The target is a DciA family protein from Spirabiliibacterium.

Target sequence: MKRDHTKNITTILAHSTLGKIAQHASAINAINAELQRSLPAQWQGFFRVIQFREGVLCCEVQSAVVRQALLFQQEHILALAQRYLEIERIEFQLNPAMNAKISQP

Starting nanobody, numbered sequentially: EVQLVESGGGLVQPGGSLRLSCAASGYTVSDLIMGWYRQAPGKGREFVAAIYTGGSTNYADSVKGRFTISRDNSKNTVYLQMNSLRAEDTAVYYCAAVRNDPSGNKYWGQGTQVTVSS

Computed backbone of the complex, before any changes:
């Protein structure tokens, strides 16, 4: 007896994990779209929300100057993002390579 | 440690103007991002305006065109000029600052009350 459609535990776990990733990705995309509208044009492309895990929203920034700017508006960003996810706090990570082509003369 | 002292709050009629001041000590204001948040009764703290280390500015949509943030480096002070005030601008206004520092600490003043009432 053989069923081609029988799912094993590994396949079920993989689909459940991908399902959670897809749900969080949709919320992250919405948050990023709203942040681009609410933050100054000069910061566009130099920050990006990349991940949400265990109450922490992770935001990637191109430089310490961008991180400083987002830290100043941290309460605003949190209030906006909490409309989509149960966020407790925001963390910032530097990625100097982000938009490197845009920042070159 | 950065210390912030606000002044200039008060009672004003709708359509009136006020200028808030925030004097900083313990650090040079040109190396800080500084700005203003406000908190109305029963509400959370809301972003109002920021001035960045390079001198560019940002405003909440609700205050654009009416409020102007500026910085006087010689006095180590940041200002918020508030024009065309409305009842919904009534709040405690807090000066805030962030150093260019990986720790991400934000410093707050004690707040100054702005009341817009007939």
């Amino acid at each position: 007896m053989k069923r081609d459609h029988t799912k094993n535990i590994t396949t079920i776990l993989a689909h459940s994990t991908l399902g959670k990733i897809a749900q969080h990705a949709s919320a992250i995309n919405a948050i990023n779209a709203e942040l681009q509208r609410s933050l100054p044009a000069q910061w566009q492309g130099f920050f990006r929300v990349i991940q949400f895990r265990e109450g922490v929203l992770c935001c990637e920034v191109q430089s310490a100057v961008v991180r400083q700017a987002l830290l100043f508006q941290q309460e605003h960003i949190l209030a906006l993002a909490q409309r989509y996810l149960e966020i407790e706090r925001i963390e910032f990570q530097l990625n100097p390579a982000m938009n490197a082509k845009i920042s070159q003369p | 440690e950065v210390q912030l002292v606000e002044s200039g709050g008060g009672l004003v009629q709708p359509g009136g103007s006020l200028r808030l001041s925030c004097a900083a000590s313990g650090y040079t204001v040109s190396d800080l991002i500084m700005g203003w948040y406000r908190q109305a009764p029963g509400k959370g703290r809301e972003f109002v305006a920021a001035i960045y280390t390079g001198g560019s500015t940002n405003y909440a949509d609700s205050v654009k065109g009416r409020f102007t943030i500026s910085r006087d480096n010689s006095k180590n002070t940041v200002y918020l000029q508030m024009n065309s005030l409305r009842a919904e601008d009534t709040a405690v206004y807090y000066c805030a600052a962030v150093r260019n520092d990986p720790s991400g600490n934000k410093y707050w003043g004690q707040g100054t009350q702005v009341t817009v009432s007939s």

All structures and all gains, losses and ties described here are computed, not measured.

With Asn58Ser and Asn100Thr, predicted binding improves over the starting design. In CDR2, Asn58 lies against target Pro40 and hydrogen-bonds to Gln73, whereas serine bonds to the target's Ser38 backbone. In CDR3, Thr100 gives up most of the asparagine's contact with target Gln68. These contacts don't clearly explain the gain, but both substitutions carry forward.

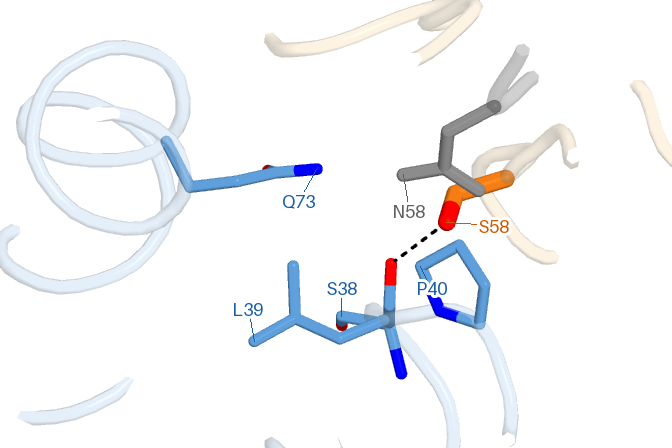
Asn58Ser near target Ser38, Leu39, Pro40 and Gln73, with the old side chain gray, the new one orange and target residues blue. Only one of the repeated predictions is pictured each time, with dashes for its possible hydrogen bonds; some don't hold up in repeat predictions, and the text doesn't count them.

Checked in silico, Ile33Trp with Val98Thr looks like a major downgrade. The binder's Ile33 (CDR1) and Val98 (CDR3) both rest on target Gln68 and Phe72, and the variant cannot be docked reliably. Tryptophan may crowd this patch, or threonine may be too polar for it.

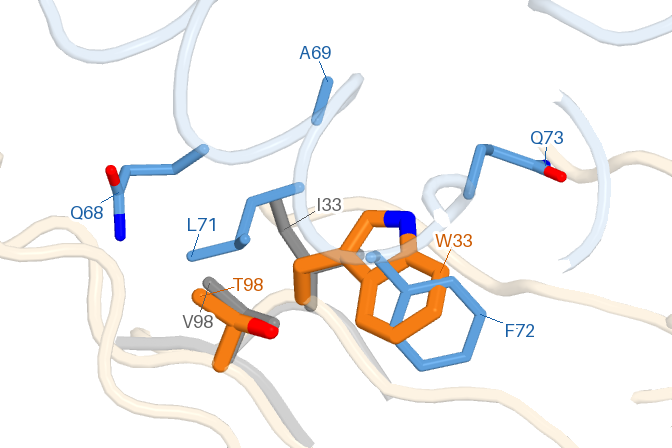
Ile33Trp and Val98Thr overlaid on the earlier pose, near target Gln68, Leu71 and Phe72.

Carrying Ile33Val and Gly35Leu, the binder is expected to attach far less firmly. Again no dependable pose emerges. Valine only trims the isoleucine, so I suspect the leucine: Gly35 in CDR1 just grazes target Phe72 and may be leaving room for its ring.

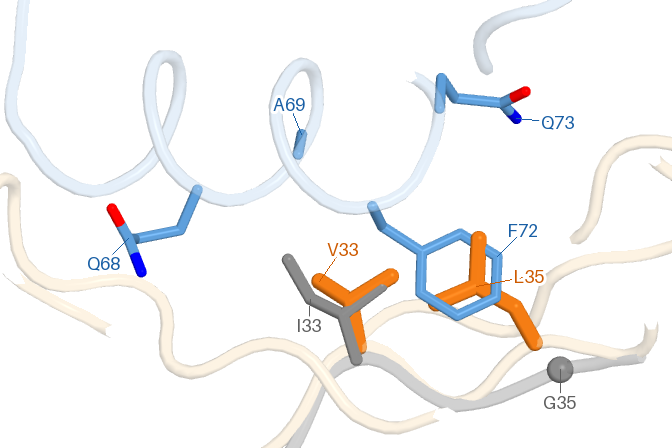
Ile33Val and Gly35Leu overlaid on the earlier pose, near target Ala69 and Phe72.

Thr57Leu plus Ala97Tyr seems to hurt predicted binding. Old and new side chains alike hardly reach the target, with position 57 near its Pro40 and position 97 near its Phe72. The binder's Ser58 gains a hydrogen bond and its Tyr37 loses one, leaving the cause unclear.

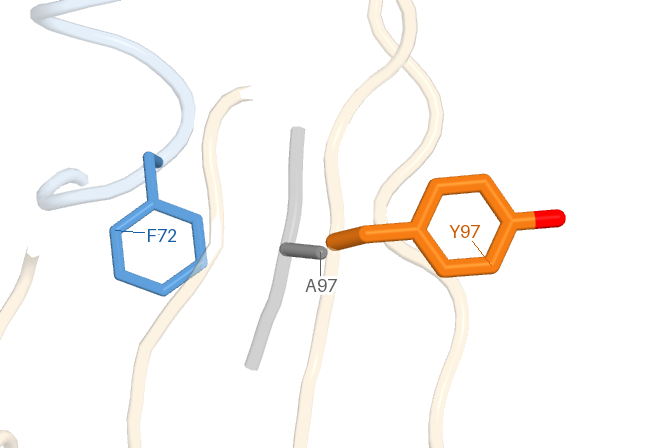
Ala97Tyr beside target Phe72.

The Tyr52Phe, Ser56Ile variant shows better predicted binding and becomes the best design so far. Both CDR2 substitutions remove a hydroxyl, giving up hydrogen bonds to target Gln73 and Gln42, and the pose shifts. Phe52 leaves target Leu39 and Pro40, keeps Trp43 and Ala69, and adds Val65 and Gln68. Ile56 also settles against Val65. This largely nonpolar surface plausibly suits the greasier pair.

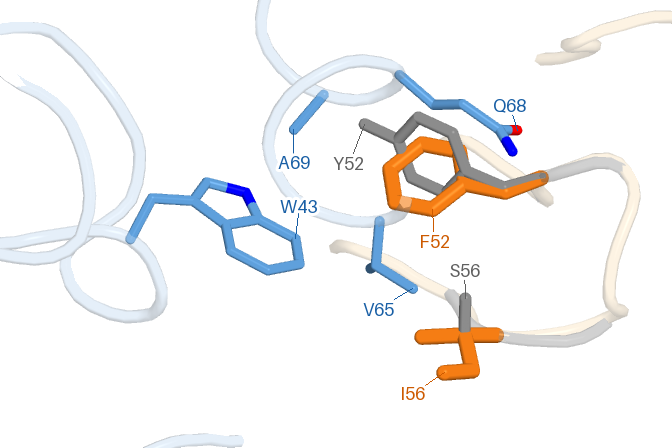
Tyr52Phe and Ser56Ile near target Trp43, Val65, Gln68 and Ala69, with the old binder overlaid on the new pose.

With Ala50Met and Phe52Tyr, modelled binding deteriorates sharply against the best design so far. Met50 in CDR2 adds target Ala69 to alanine's contact with Phe72, and Tyr52 keeps the same neighbours. However, the binder's Ile56 leaves target Val65, and its Thr57 loses a backbone hydrogen bond to Gln42. The extra bulk may push the loop away.

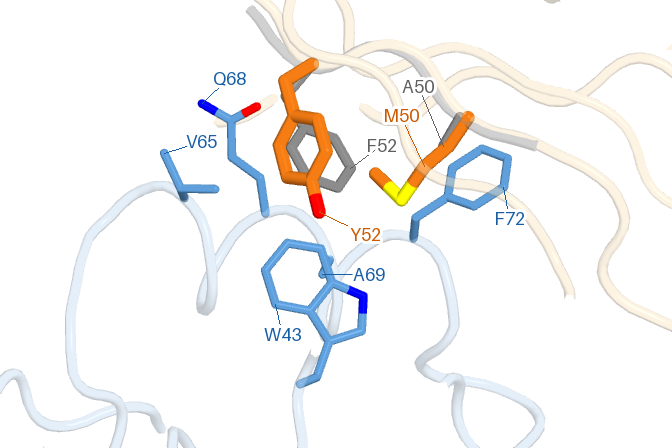
Phe52Tyr and Ala50Met near target Trp43, Val65, Ala69 and Phe72.

Ile33Tyr with Gly35Met computes as a severe downgrade. Ile33 now sits against target Gln68, Leu71 and Phe72, with Gly35 at the edge of that ring. Enlarging both leaves no trustworthy pose, which would fit overcrowding around Phe72.

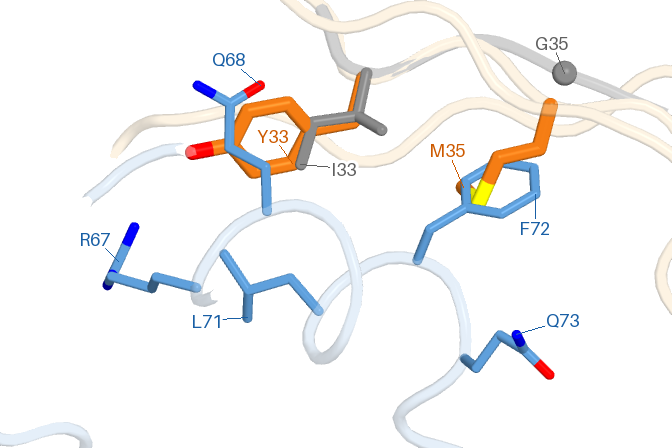
Ile33Tyr and Gly35Met overlaid on the earlier pose, near target Gln68, Leu71 and Phe72.

Given Ile33Leu and Ser58Thr, the binder is predicted to hold less firmly. Leu33 keeps isoleucine's partners, and Thr58 keeps the hydrogen bonds serine now makes to target Gln42 and Trp43. Elsewhere, binder Phe52 trades target Val65 for Phe72, Ala96 loses Phe72, and Thr100 loses a backbone bond to Arg67. Even modest shape changes appear to disturb the fit.

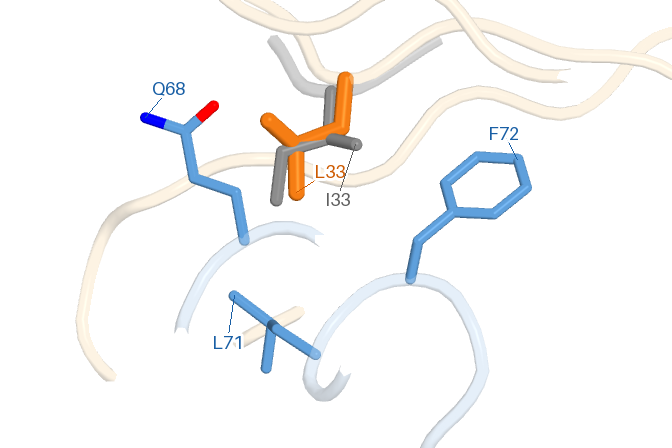
Ile33Leu near target Gln68, Leu71 and Phe72.

Ile33Ser together with Asp101Asn seems to help in the model, and both are kept. Ser33 exchanges isoleucine's packing for a hydrogen bond to target Gln68, whose amide is a natural partner for a hydroxyl. In CDR3, Asp101 only brushes target Arg67 and Leu71, and Asn101 makes no lasting contact, but nearby Gly104 gains a backbone bond to target Gln74. Either substitution could be responsible.

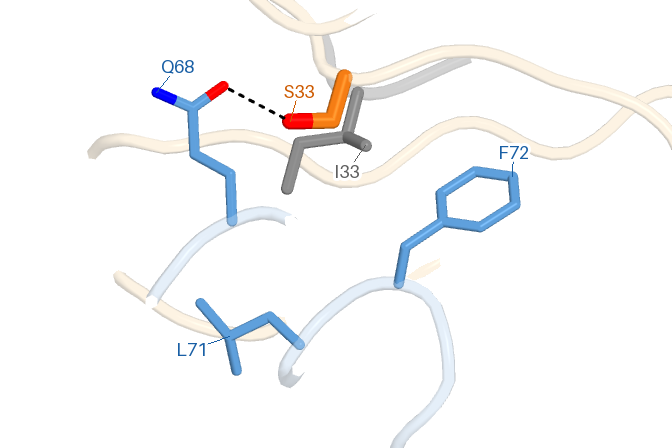
Ile33Ser near target Gln68, Leu71 and Phe72.

The Ser33His, Val98Leu variant shows poorer predicted binding. His33 leans on target Gln68 and Phe72 without serine's hydrogen bond, while Leu98 covers Leu71 and Phe72 as valine does. Binder Thr53 also loses its bonds to Gln68, and Phe52 loses Val65. The new contacts that appear elsewhere apparently don't compensate.

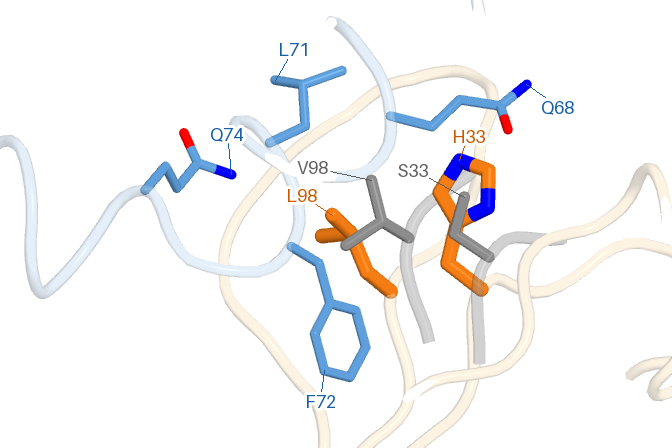
Val98Leu and Ser33His near target Gln68, Leu71 and Phe72.

With Tyr59Glu and Gly104Ala, computed binding holds about steady, so the best design so far stays. Position 59 in CDR2 only skims target Pro40 and Gln42 with either side chain. Ala104 swaps glycine's backbone bond to target Gln74 for contact with Leu71, which binder Val98 gives up. It may be an even trade.

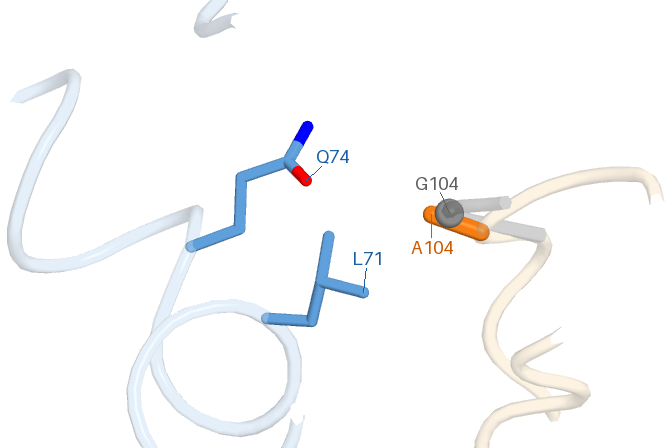
Gly104Ala near target Leu71 and Gln74.

In silico, Gly35Ile with Ser58Ile looks like a large step down. No pose can be assigned with confidence. One isoleucine puts bulk beside target Phe72, and the other removes the hydroxyl serine offers to target Gln42 and Trp43, so either could do the damage.

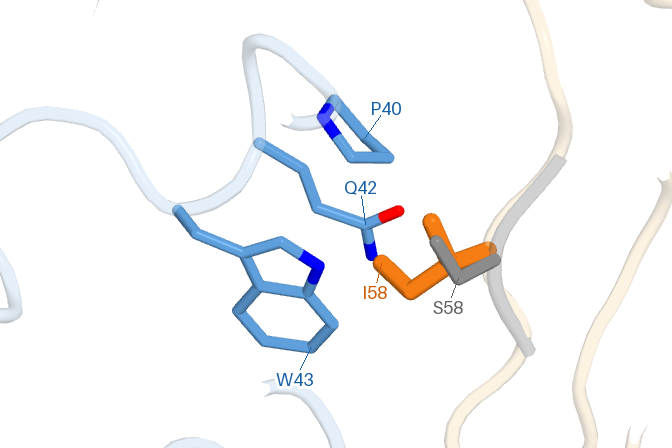
Ser58Ile overlaid on the earlier pose, near target Pro40, Gln42 and Trp43.

Bearing Ser58Tyr and Lys106Asn, the binder is expected to attach much more weakly. Tyr58 keeps a hydrogen bond to target Trp43 and reaches Pro40 and Gln73, but both it and binder Thr57 lose their bonds to Gln42. In CDR3, Asn106 still bonds to the target's Phe72 backbone and adds Gln74, yet being neutral, it cannot replace lysine's salt bridge to Glu75. Those losses probably outweigh the additions.

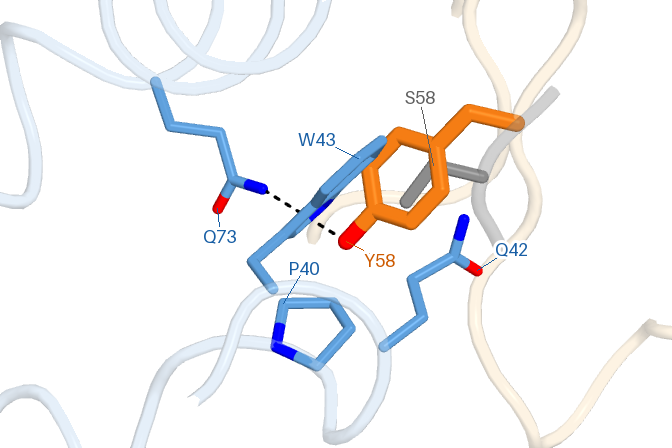
Ser58Tyr near target Pro40, Gln42, Trp43 and Gln73.

Ala50Phe plus Phe52Leu seems to hurt predicted binding badly. Phe50 spreads from target Phe72 onto Trp43 and Ala69, Leu52 lacks the old ring's contact with Phe72, and binder Ile56 moves from target Val65 to Trp43. As with methionine, a larger residue 50 may displace the loop, though losing the aromatic at 52 could also matter.

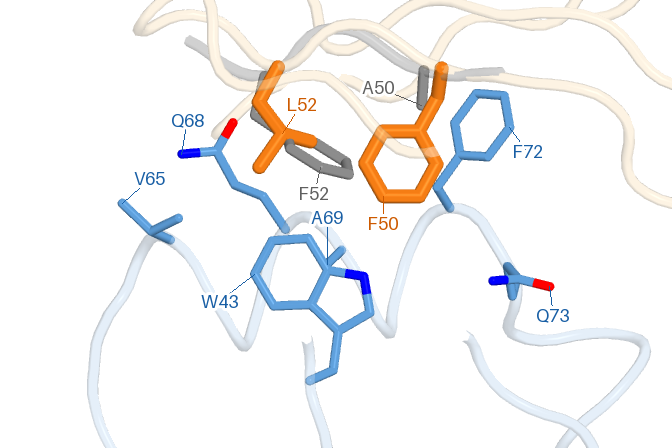
Phe52Leu and Ala50Phe near target Trp43, Val65, Ala69 and Phe72.

The Gly35Leu, Thr53Gln variant shows far poorer modelled binding. Its placement is too uncertain to read contacts from. Thr53 in CDR2 grips target Gln68 through both backbone and side chain, an arrangement the longer glutamine may not reproduce, and leucine again threatens the space beside Phe72.

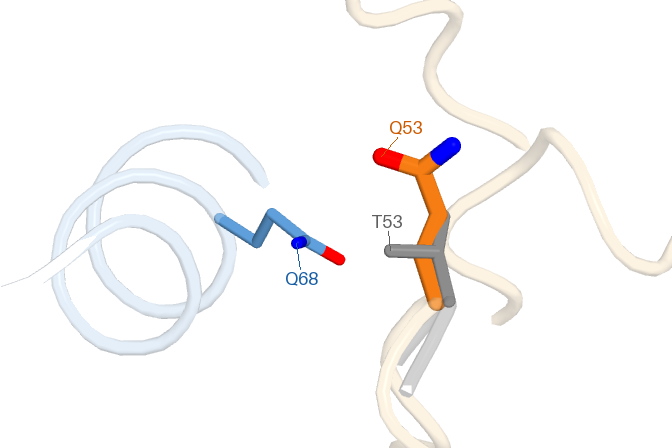
Thr53Gln overlaid on the earlier pose, near target Gln68.

With Gly35Ala and Tyr59Leu, predicted binding falls steeply. Ala35 presses on target Phe72, while binder Phe47 loses that ring and Thr53 loses its hydrogen bonds to target Gln68. Leu59 drops tyrosine's already faint contact. Since the variant with glutamate at 59 fares about evenly, the added methyl at 35 is the likelier cause.

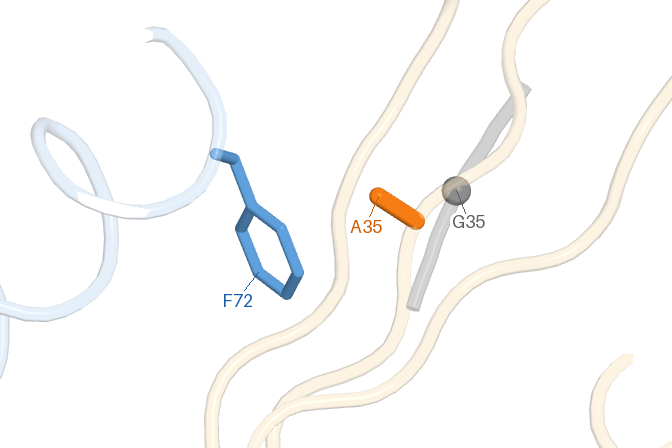
Gly35Ala beside target Phe72.

The best design overall carries Asn58Ser, Asn100Thr, Tyr52Phe, Ser56Ile, Ile33Ser and Asp101Asn. It is predicted to bind far better than the starting nanobody, with a confidently modelled interface.

Final sequence: EVQLVESGGGLVQPGGSLRLSCAASGYTVSDLSMGWYRQAPGKGREFVAAIFTGGITSYADSVKGRFTISRDNSKNTVYLQMNSLRAEDTAVYYCAAVRTNPSGNKYWGQGTQVTVSS

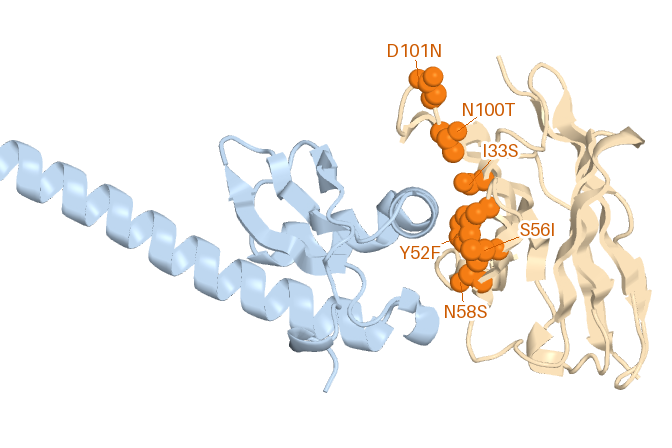
The final complex, with the target pale blue, the binder pale orange and side chains that differ from the start as orange spheres.

The predictions favor a binder built around the target's helical Phe72. Framework Tyr37 and Phe47 enclose that ring along with Ala50, Phe52, Ala96 and Val98, a mix of aromatics and small nonpolar side chains. In CDR2, the favored design uses Phe52 and Ile56 to cover the nonpolar patch formed by target Trp43, Val65 and Ala69.

Around that core, the models favor short hydroxyl side chains: Ser33 and Thr53 for target Gln68, and Ser58 for target Gln42 and Trp43. On the CDR3 side, Ser103 bonds to target Arg67, and Lys106 supplies a positive charge for target Glu75.

The main thing to avoid is extra bulk near Phe72. Every variant that enlarges binder Gly35 or Ala50 is predicted to be far worse, and those with rings at 33 or anything larger than serine at 58 in the shifted pose also lose. Because the substitutions all come in pairs, these preferences for individual positions remain inferences.